# Reading a minibinder interface, substitution by substitution

The surface this binder covers is made of two loops and the helices beside them, on a DUF4242 domain-containing protein from Burkholderiales. It offers a hydrophobic patch bordered by polar side chains and exposed backbone. All structures and binding effects described here come from a prediction model, with no laboratory measurement behind them.

Target sequence: MAQQRFVIEREIPGASQMSAEQLRDASRKSNAVLKSMGTDIQWVQSYVAGDKIYCVYNATSESLIREHAQKSGFPANRITPVAAMLDPTTAFNSK

Starting 65-residue minibinder: QSAGLRFFLKMLKLFDRLDEGDIAEADKIEAEGRAIMAKESGSTAEIIRRQFYANIADRRRKAAQ

Predicted structure:
Amino acid sequence: MAQQRFVIEREIPGASQMSAEQLRDASRKSNAVLKSMGTDIQWVQSYVAGDKIYCVYNATSESLIREHAQKSGFPANRITPVAAMLDPTTAFNSK
Amino acid sequence: QSAGLRFFLKMLKLFDRLDEGDIAEADKIEAEGRAIMAKESGSTAEIIRRQFYANIADRRRKAAQ
Repeated sequence: MAQQRFVIEREIPGASQMSAEQLRDASRKSNAVLKSMGTDIQWVQSYVAGDKIYCVYNATSESLIREHAQKSGFPANRITPVAAMLDPTTAFNSK
Repeated sequence: QSAGLRFFLKMLKLFDRLDEGDIAEADKIEAEGRAIMAKESGSTAEIIRRQFYANIADRRRKAAQ
């Protein structure tokens, strides 16, 4: 089963005011839920910016992203499959 | 801290208490969270309330099974 990458937008007013302890607690909750869900979903990275947390996950389906959100209690207001990943080395990719 | 952030953080604690079976503390936290969001108006507040209250109800049903 092929993994897909997703960007999840979580609307949390005041997200950028979360303390380091609050971020650690949220991360522990996410990790505990992911442990229960097995290897068809992985958390890659998250960015806290403004009133949102932008999460990057790999999963075999969008439904797993929604299940993680339900179990963790985190909002998943928008889930968007990633079409491409770019970085400075992309300019030098051969076929 | 904004009311939305205070509510979000309370809801995470509430879910933990429900998952641990600490219903007395869960009831207290739920009442506190509902009081925070009762004063908030607008479509964003309504979406947040609906989302979290549905999750609470679902977790309480599962705990009763």

The binder's first helix lies against the target's Ile12, Met18, Phe74 and Pro75 and forms salt bridges to its Lys29. The third helix hydrogen-bonds around target Gln70. Each candidate is built from the current lead, initially this starting design, and compared with it.

## L12F and D16R

In the binder's first helix, Leu12 rests against target Phe74, and Asp16 forms a salt bridge with target Lys29. Predicted affinity following L12F and D16R turns out lower. No reliable complex emerges. A larger ring may crowd the interface, or arginine may repel the lysine, but the pair cannot separate these possibilities.

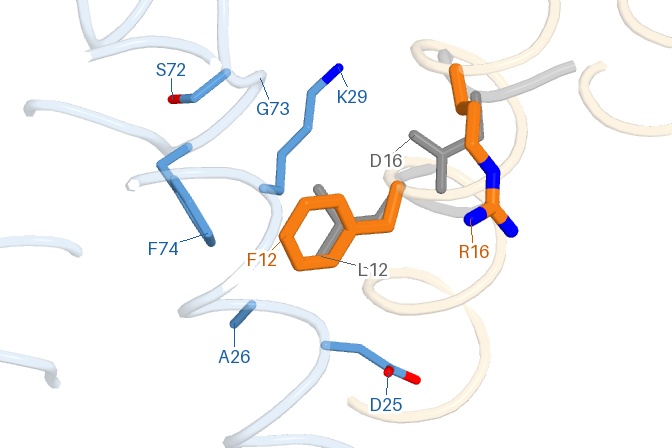
L12F and D16R near target Lys29 and Phe74, with old side chains gray, new ones orange and target residues blue. Only one of the repeated predictions is pictured each time, with dashes for its possible hydrogen bonds; the text follows the consensus of the predictions, so the two can differ.

## L9E and D58Q

Binder Leu9, in the first helix, contacts target Gln22, while Asp58, in the third, hydrogen-bonds to target Gln70. With L9E and D58Q, the binder should bind about as avidly as the current lead, which stays. Glu9 keeps the packing and Gln58 only grazes its partner, suggesting that neither original side chain is essential.

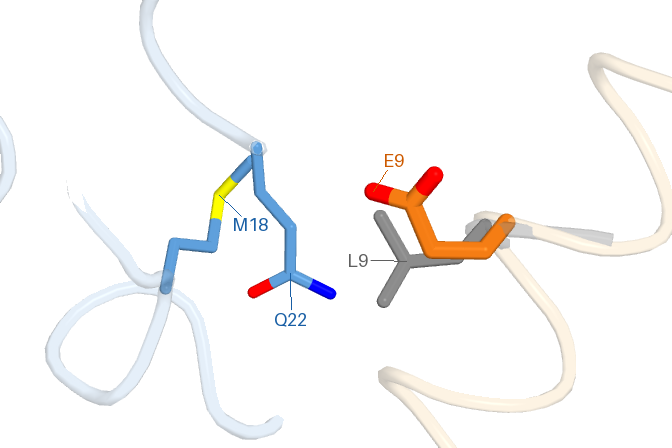
L9E beside target Met18 and Gln22.

## F8L

The binder's Phe8 sits among the target's Ile12, Met18, Phe74 and Pro75. Binding-wise, the F8L variant is predicted to be impaired. The model cannot place it with confidence. Leucine is still hydrophobic, so this patch probably needs the size or flat face of the ring as well.

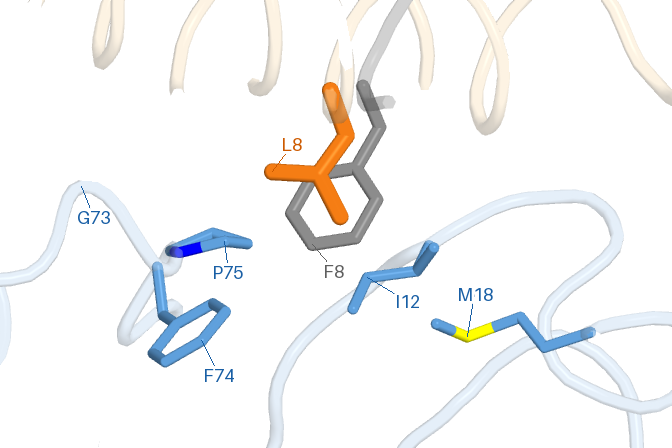
F8L among target Ile12, Met18, Phe74 and Pro75.

## D16Y and R59N

Binder Asp16 pairs with target Lys29. Arg59, in the binder's third helix, lies near that same positive charge and hydrogen-bonds to the target backbone at Gln70 and Lys71. The short version for D16Y with R59N: worse predicted binding. There is no dependable pose to inspect, but losing these polar links may outweigh any relief from charge repulsion.

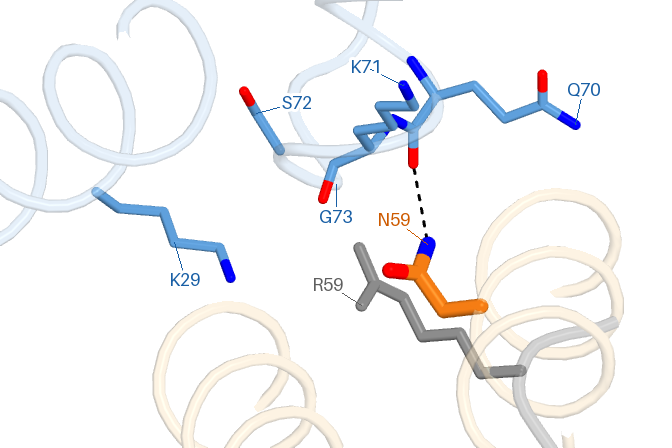
R59N near target Lys29, Gln70 and Lys71.

## D16Q

Here binder Asp16, the partner of target Lys29, changes alone. Computed affinity following D16Q is lower, and the binding geometry is uncertain. Glutamine is both neutral and longer than aspartate, so it may give up the salt bridge without fitting well enough to compensate.

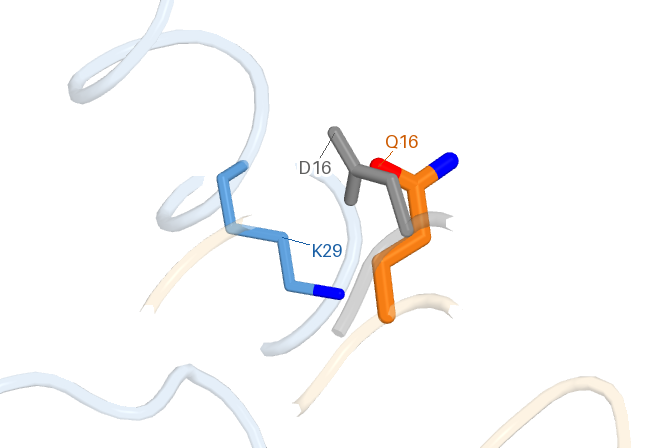
D16Q beside target Lys29.

## F8R and N55A

Binder Phe8 covers the hydrophobic patch, and third-helix Asn55 hydrogen-bonds to the backbone of target Gln70. The binder with F8R and N55A should bind less avidly than the current lead. No convincing arrangement is found. Burying a charge among nonpolar groups is usually costly, and alanine's side chain cannot hydrogen-bond, so either substitution could contribute.

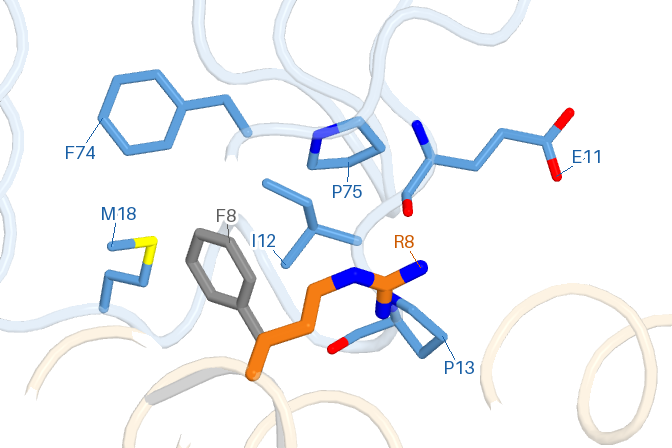
F8R, laid onto the earlier design's pose, near target Ile12, Met18, Phe74 and Pro75.

## A24S and E40Y

Neither Ala24, in the binder's second helix, nor Glu40, in the following loop, makes steady contact with the target. In predicted binding, the A24S and E40Y variant is greatly improved, and it becomes the current lead.

Ser24 stays out of contact, and Tyr40 only brushes target Pro13. Elsewhere, binder Leu12, Phe15 and Asp16 gain packing against target Gly73, Ser72 and Lys29, respectively, and binder Arg59 no longer sits close to that lysine. The new side chains' own contacts do not explain the gain, which may reflect a change in how the binder seats itself.

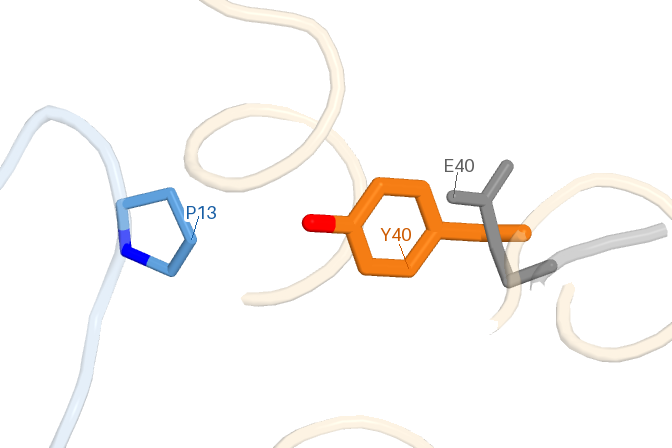
E40Y near target Pro13, with the old binder laid onto the new pose.

## L12I and N55G

Binder Leu12 now contacts target Gly73 and Phe74, while Asn55 bonds to the backbone of target Gln70. In short, L12I with N55G gives much worse predicted binding. Ile12 keeps only the Phe74 contact, and Gly55 hardly reaches Gln70. Poorer packing, the missing hydrogen bond and glycine's tendency to loosen helices are all plausible causes.

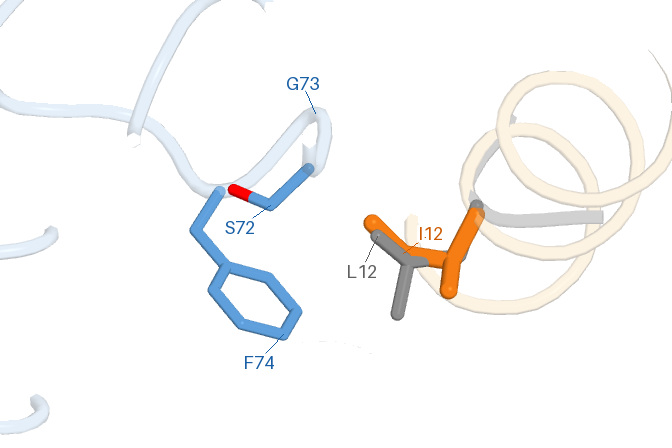
L12I beside target Ser72, Gly73 and Phe74.

## N55T

This candidate changes only binder Asn55, with its bond to the backbone of target Gln70. Modelled affinity following N55T comes out lower. Thr55 preserves that bond, although binder Gln51 loses one to the backbone of target Ala76. Threonine branches close to the main chain and may suit this helix less well, but the contacts do not settle the cause.

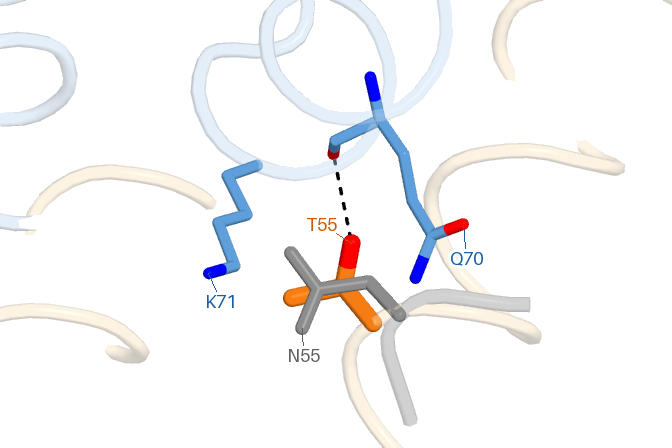
N55T beside target Gln70 and Lys71.

## L9N

Binder Leu9 leans on target Gln22. With L9N, the binder is expected to bind about as avidly as the current lead, which is retained. Asn9 keeps the contact while others shift around it. Facing a polar neighbor, this position appears not to require a hydrophobic side chain.

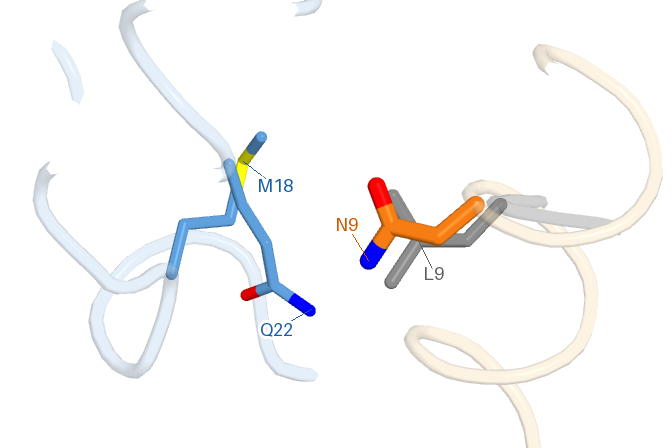
L9N near target Met18 and Gln22.

## Y40H

Tyr40, in the binder's loop, makes only glancing contact with target Pro13. Binding-wise, the Y40H variant is computed to be severely impaired. His40 has no steady partner. Binder Phe15 and Asp16 lose packing against target Ser72 and Lys29, and binder Thr44 loses its bond to target Glu11. Tyrosine therefore seems to matter indirectly, perhaps by shaping the loop and the seating of the helices.

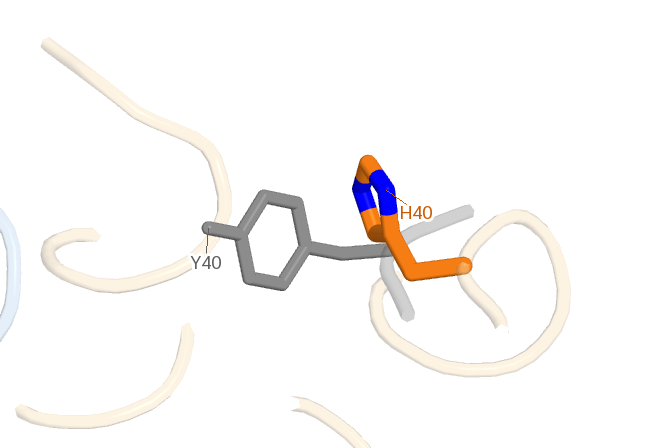
Y40H, with the old binder laid onto the new pose and no target residue near enough to draw.

## T44S

Thr44, in the binder's third helix, bonds to the backbone of target Glu11 and packs against both that residue and target Pro75. The short prediction for T44S: likely no change in binding, so the current lead stands. Ser44 keeps the backbone bond and the Pro75 contact and adds a bond to target Asn77. The shared hydroxyl probably matters more than threonine's methyl group.

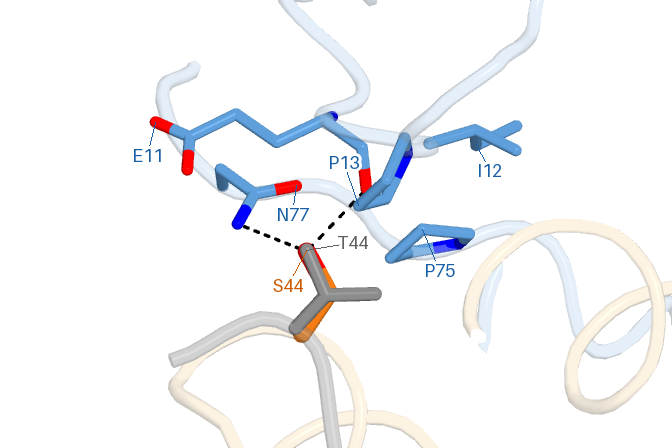
T44S among target Glu11, Pro75 and Asn77.

## L5V and D16T

First-helix Leu5 makes a backbone-to-backbone bond with target Pro13 and touches target Gly14, Gln17 and Met18. Binder Asp16 packs and pairs with target Lys29. Predicted affinity following L5V and D16T turns out higher, and both are carried into the current lead.

Val5 gives up only the Gln17 contact. Thr16 packs against Lys29 and hydrogen-bonds to it, and binder Leu12 now reaches the lysine too. A short polar side chain can apparently stand in for the charge at position 16, though neither substitution can be credited alone.

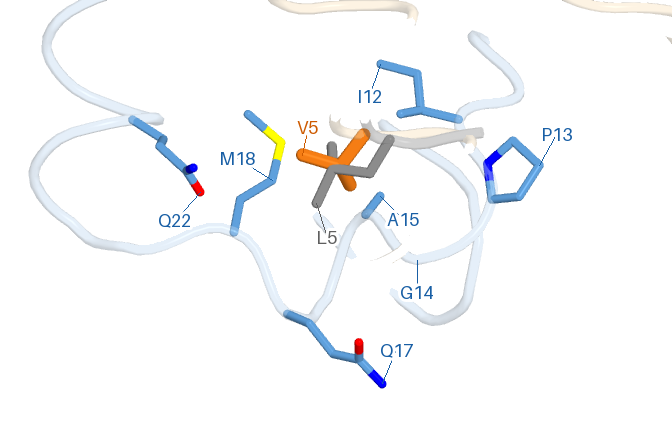
L5V near target Pro13, Gly14, Gln17 and Met18.

## Q51E

Gln51, in the binder's third helix, bonds to the target backbone at Ala69, Phe74 and Ala76 and rests on target Ala69 and Gln70. The binder with Q51E should bind about as avidly as the current lead, and the substitution is not kept. Glu51 retains the packing but loses those bonds, and binder Thr16 loses its hold on target Lys29. These contacts do not explain the neutral result.

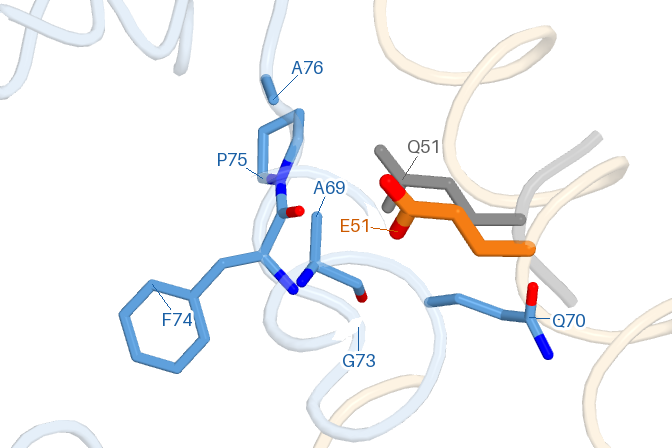
Q51E among target Ala69, Gln70, Phe74 and Ala76.

## G4M and F8I

Gly4, in the binder's first helix, skims target Ile12 and Pro13, while binder Phe8 occupies the hydrophobic patch. In modelled binding, the G4M and F8I variant is strongly impaired. It has no trustworthy pose. Methionine may need room that is unavailable, and isoleucine may cover the patch less well than a ring.

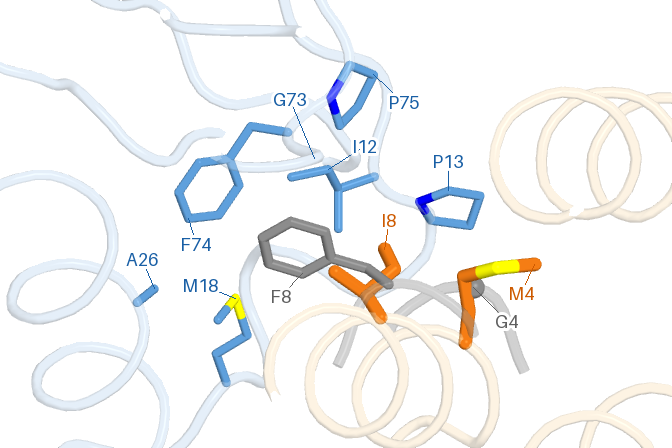
G4M and F8I near target Ile12, Pro13, Met18 and Phe74.

## L12F and D58Y

Binder Leu12 nestles against target Ala26, Lys29 and Phe74, whereas Asp58 scarcely meets target Gln70. The short version for L12F with D58Y: far worse predicted binding. The complex is again uncertain. Both candidates containing Phe12 fare poorly, which suggests crowding, although neither tests it alone.

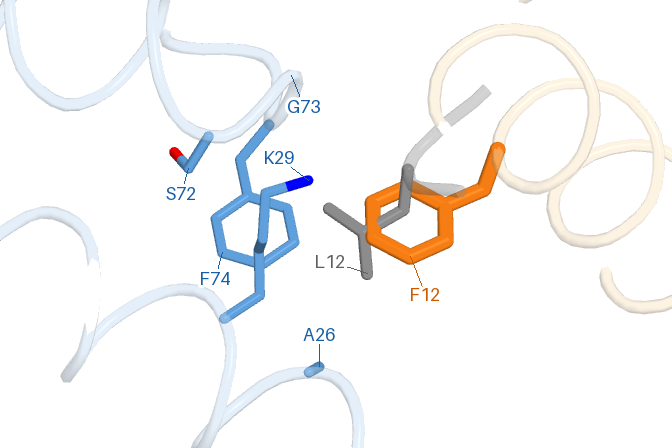
L12F among target Ala26, Lys29 and Phe74.

## V5F and L12Y

Binder Val5 bonds through its backbone to target Pro13 and touches target Gly14 and Met18; binder Leu12 contacts target Ala26, Lys29 and Phe74. Computed affinity following V5F and L12Y is lower.

Phe5 packs against target Ile12, Pro13 and Met18 but loses the backbone bond. Tyr12 gains a hydrogen bond to target Asp25, while binder Ser2, Phe8 and Leu9 all lose contacts. The larger rings may prop the first helix away from the surface.

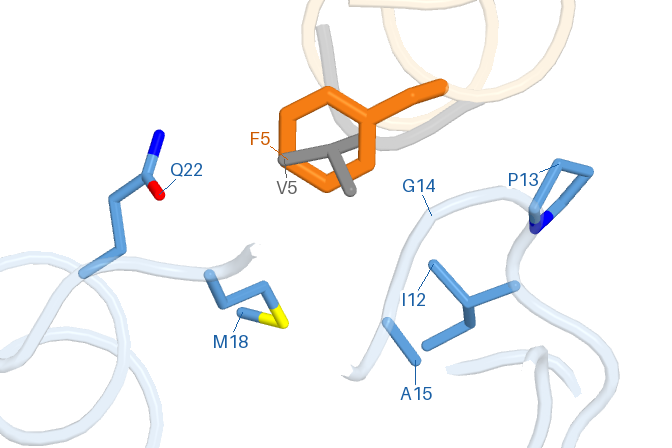
V5F beside target Ile12, Pro13, Gly14 and Met18.

## Q1W and G4A

The binder's terminal Gln1 hydrogen-bonds to target Gln22, and its Gly4 lightly touches target Ile12 and Pro13. With Q1W and G4A, the binder is expected to bind far less avidly than the current lead. The model settles on no clear placement. Tryptophan may forfeit the terminal bond, or even alanine's methyl group may crowd the target loop.

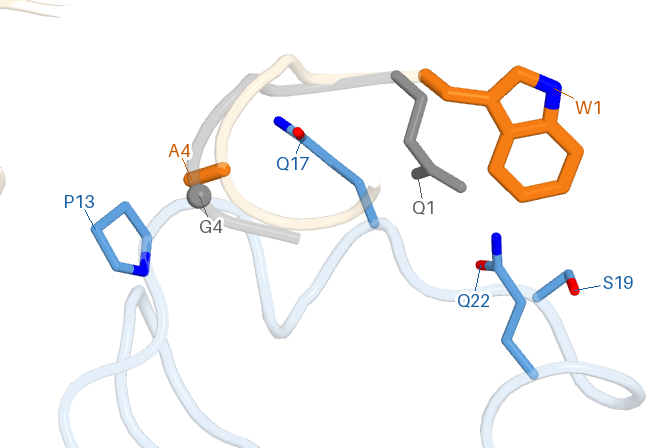
Q1W and G4A near target Pro13, Gln17 and Gln22.

## D19F

Asp19, in the binder's first helix, forms a salt bridge with target Lys29. Binding-wise, the D19F variant is predicted to be improved, and it becomes the current lead. Phe19 lies against Ala32, Val33 and Ser36, farther along the target helix. Covering this largely nonpolar surface probably repays the lost salt bridge, since water competes strongly with exposed charge pairs.

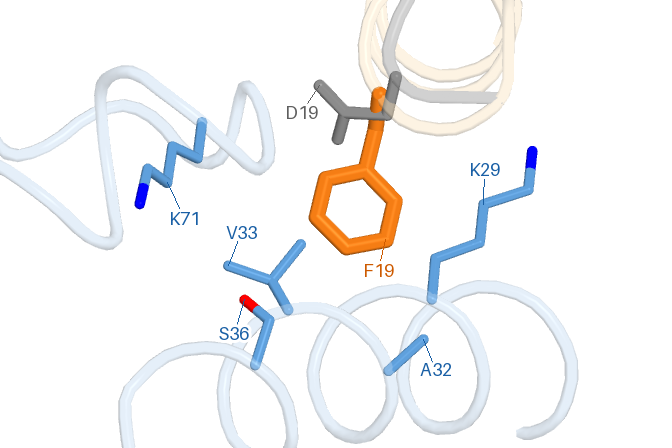
D19F near target Lys29, Ala32, Val33 and Ser36.

## The design with L5V, D16T, D19F, A24S and E40Y

The best design overall carries these five substitutions. It has a confidently modelled interface and is predicted to bind far better than the starting design.

Final sequence: QSAGVRFFLKMLKLFTRLFEGDISEADKIEAEGRAIMAKYSGSTAEIIRRQFYANIADRRRKAAQ

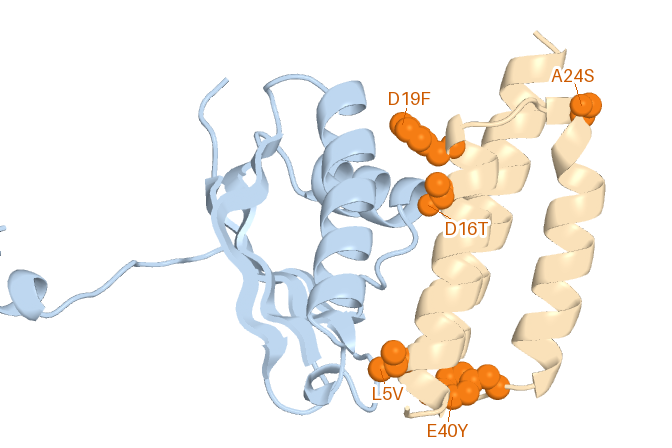
The whole final complex, with the target pale blue, the binder pale orange and side chains that differ from the start as orange spheres.

## What this target wants from a binder

The predictions favor a closely fitted first helix, with phenylalanine at position 8 on the hydrophobic patch, leucine at 12 against target Lys29 and Phe74, and phenylalanine at 19 near target Val33. Valine at binder position 5 and threonine at 16 are favored as a pair. Tyrosine at 40 is preferred despite its minimal direct contact.

The binder's third helix supplies hydrogen bonds to the target backbone. Asparagine is the favored residue at 55, and either threonine or serine serves at 44. Position 51 tolerates glutamate, and position 9, back on the first helix, accepts polar replacements.

The predictions argue against leucine at binder position 8, glutamine at 16, histidine at 40 and threonine at 55. More tentatively, because the evidence comes from paired substitutions, they discourage other nonaromatic residues at 8, aromatic rings at 5 and 12, bulky side chains at 16, and replacing the glycine at 4.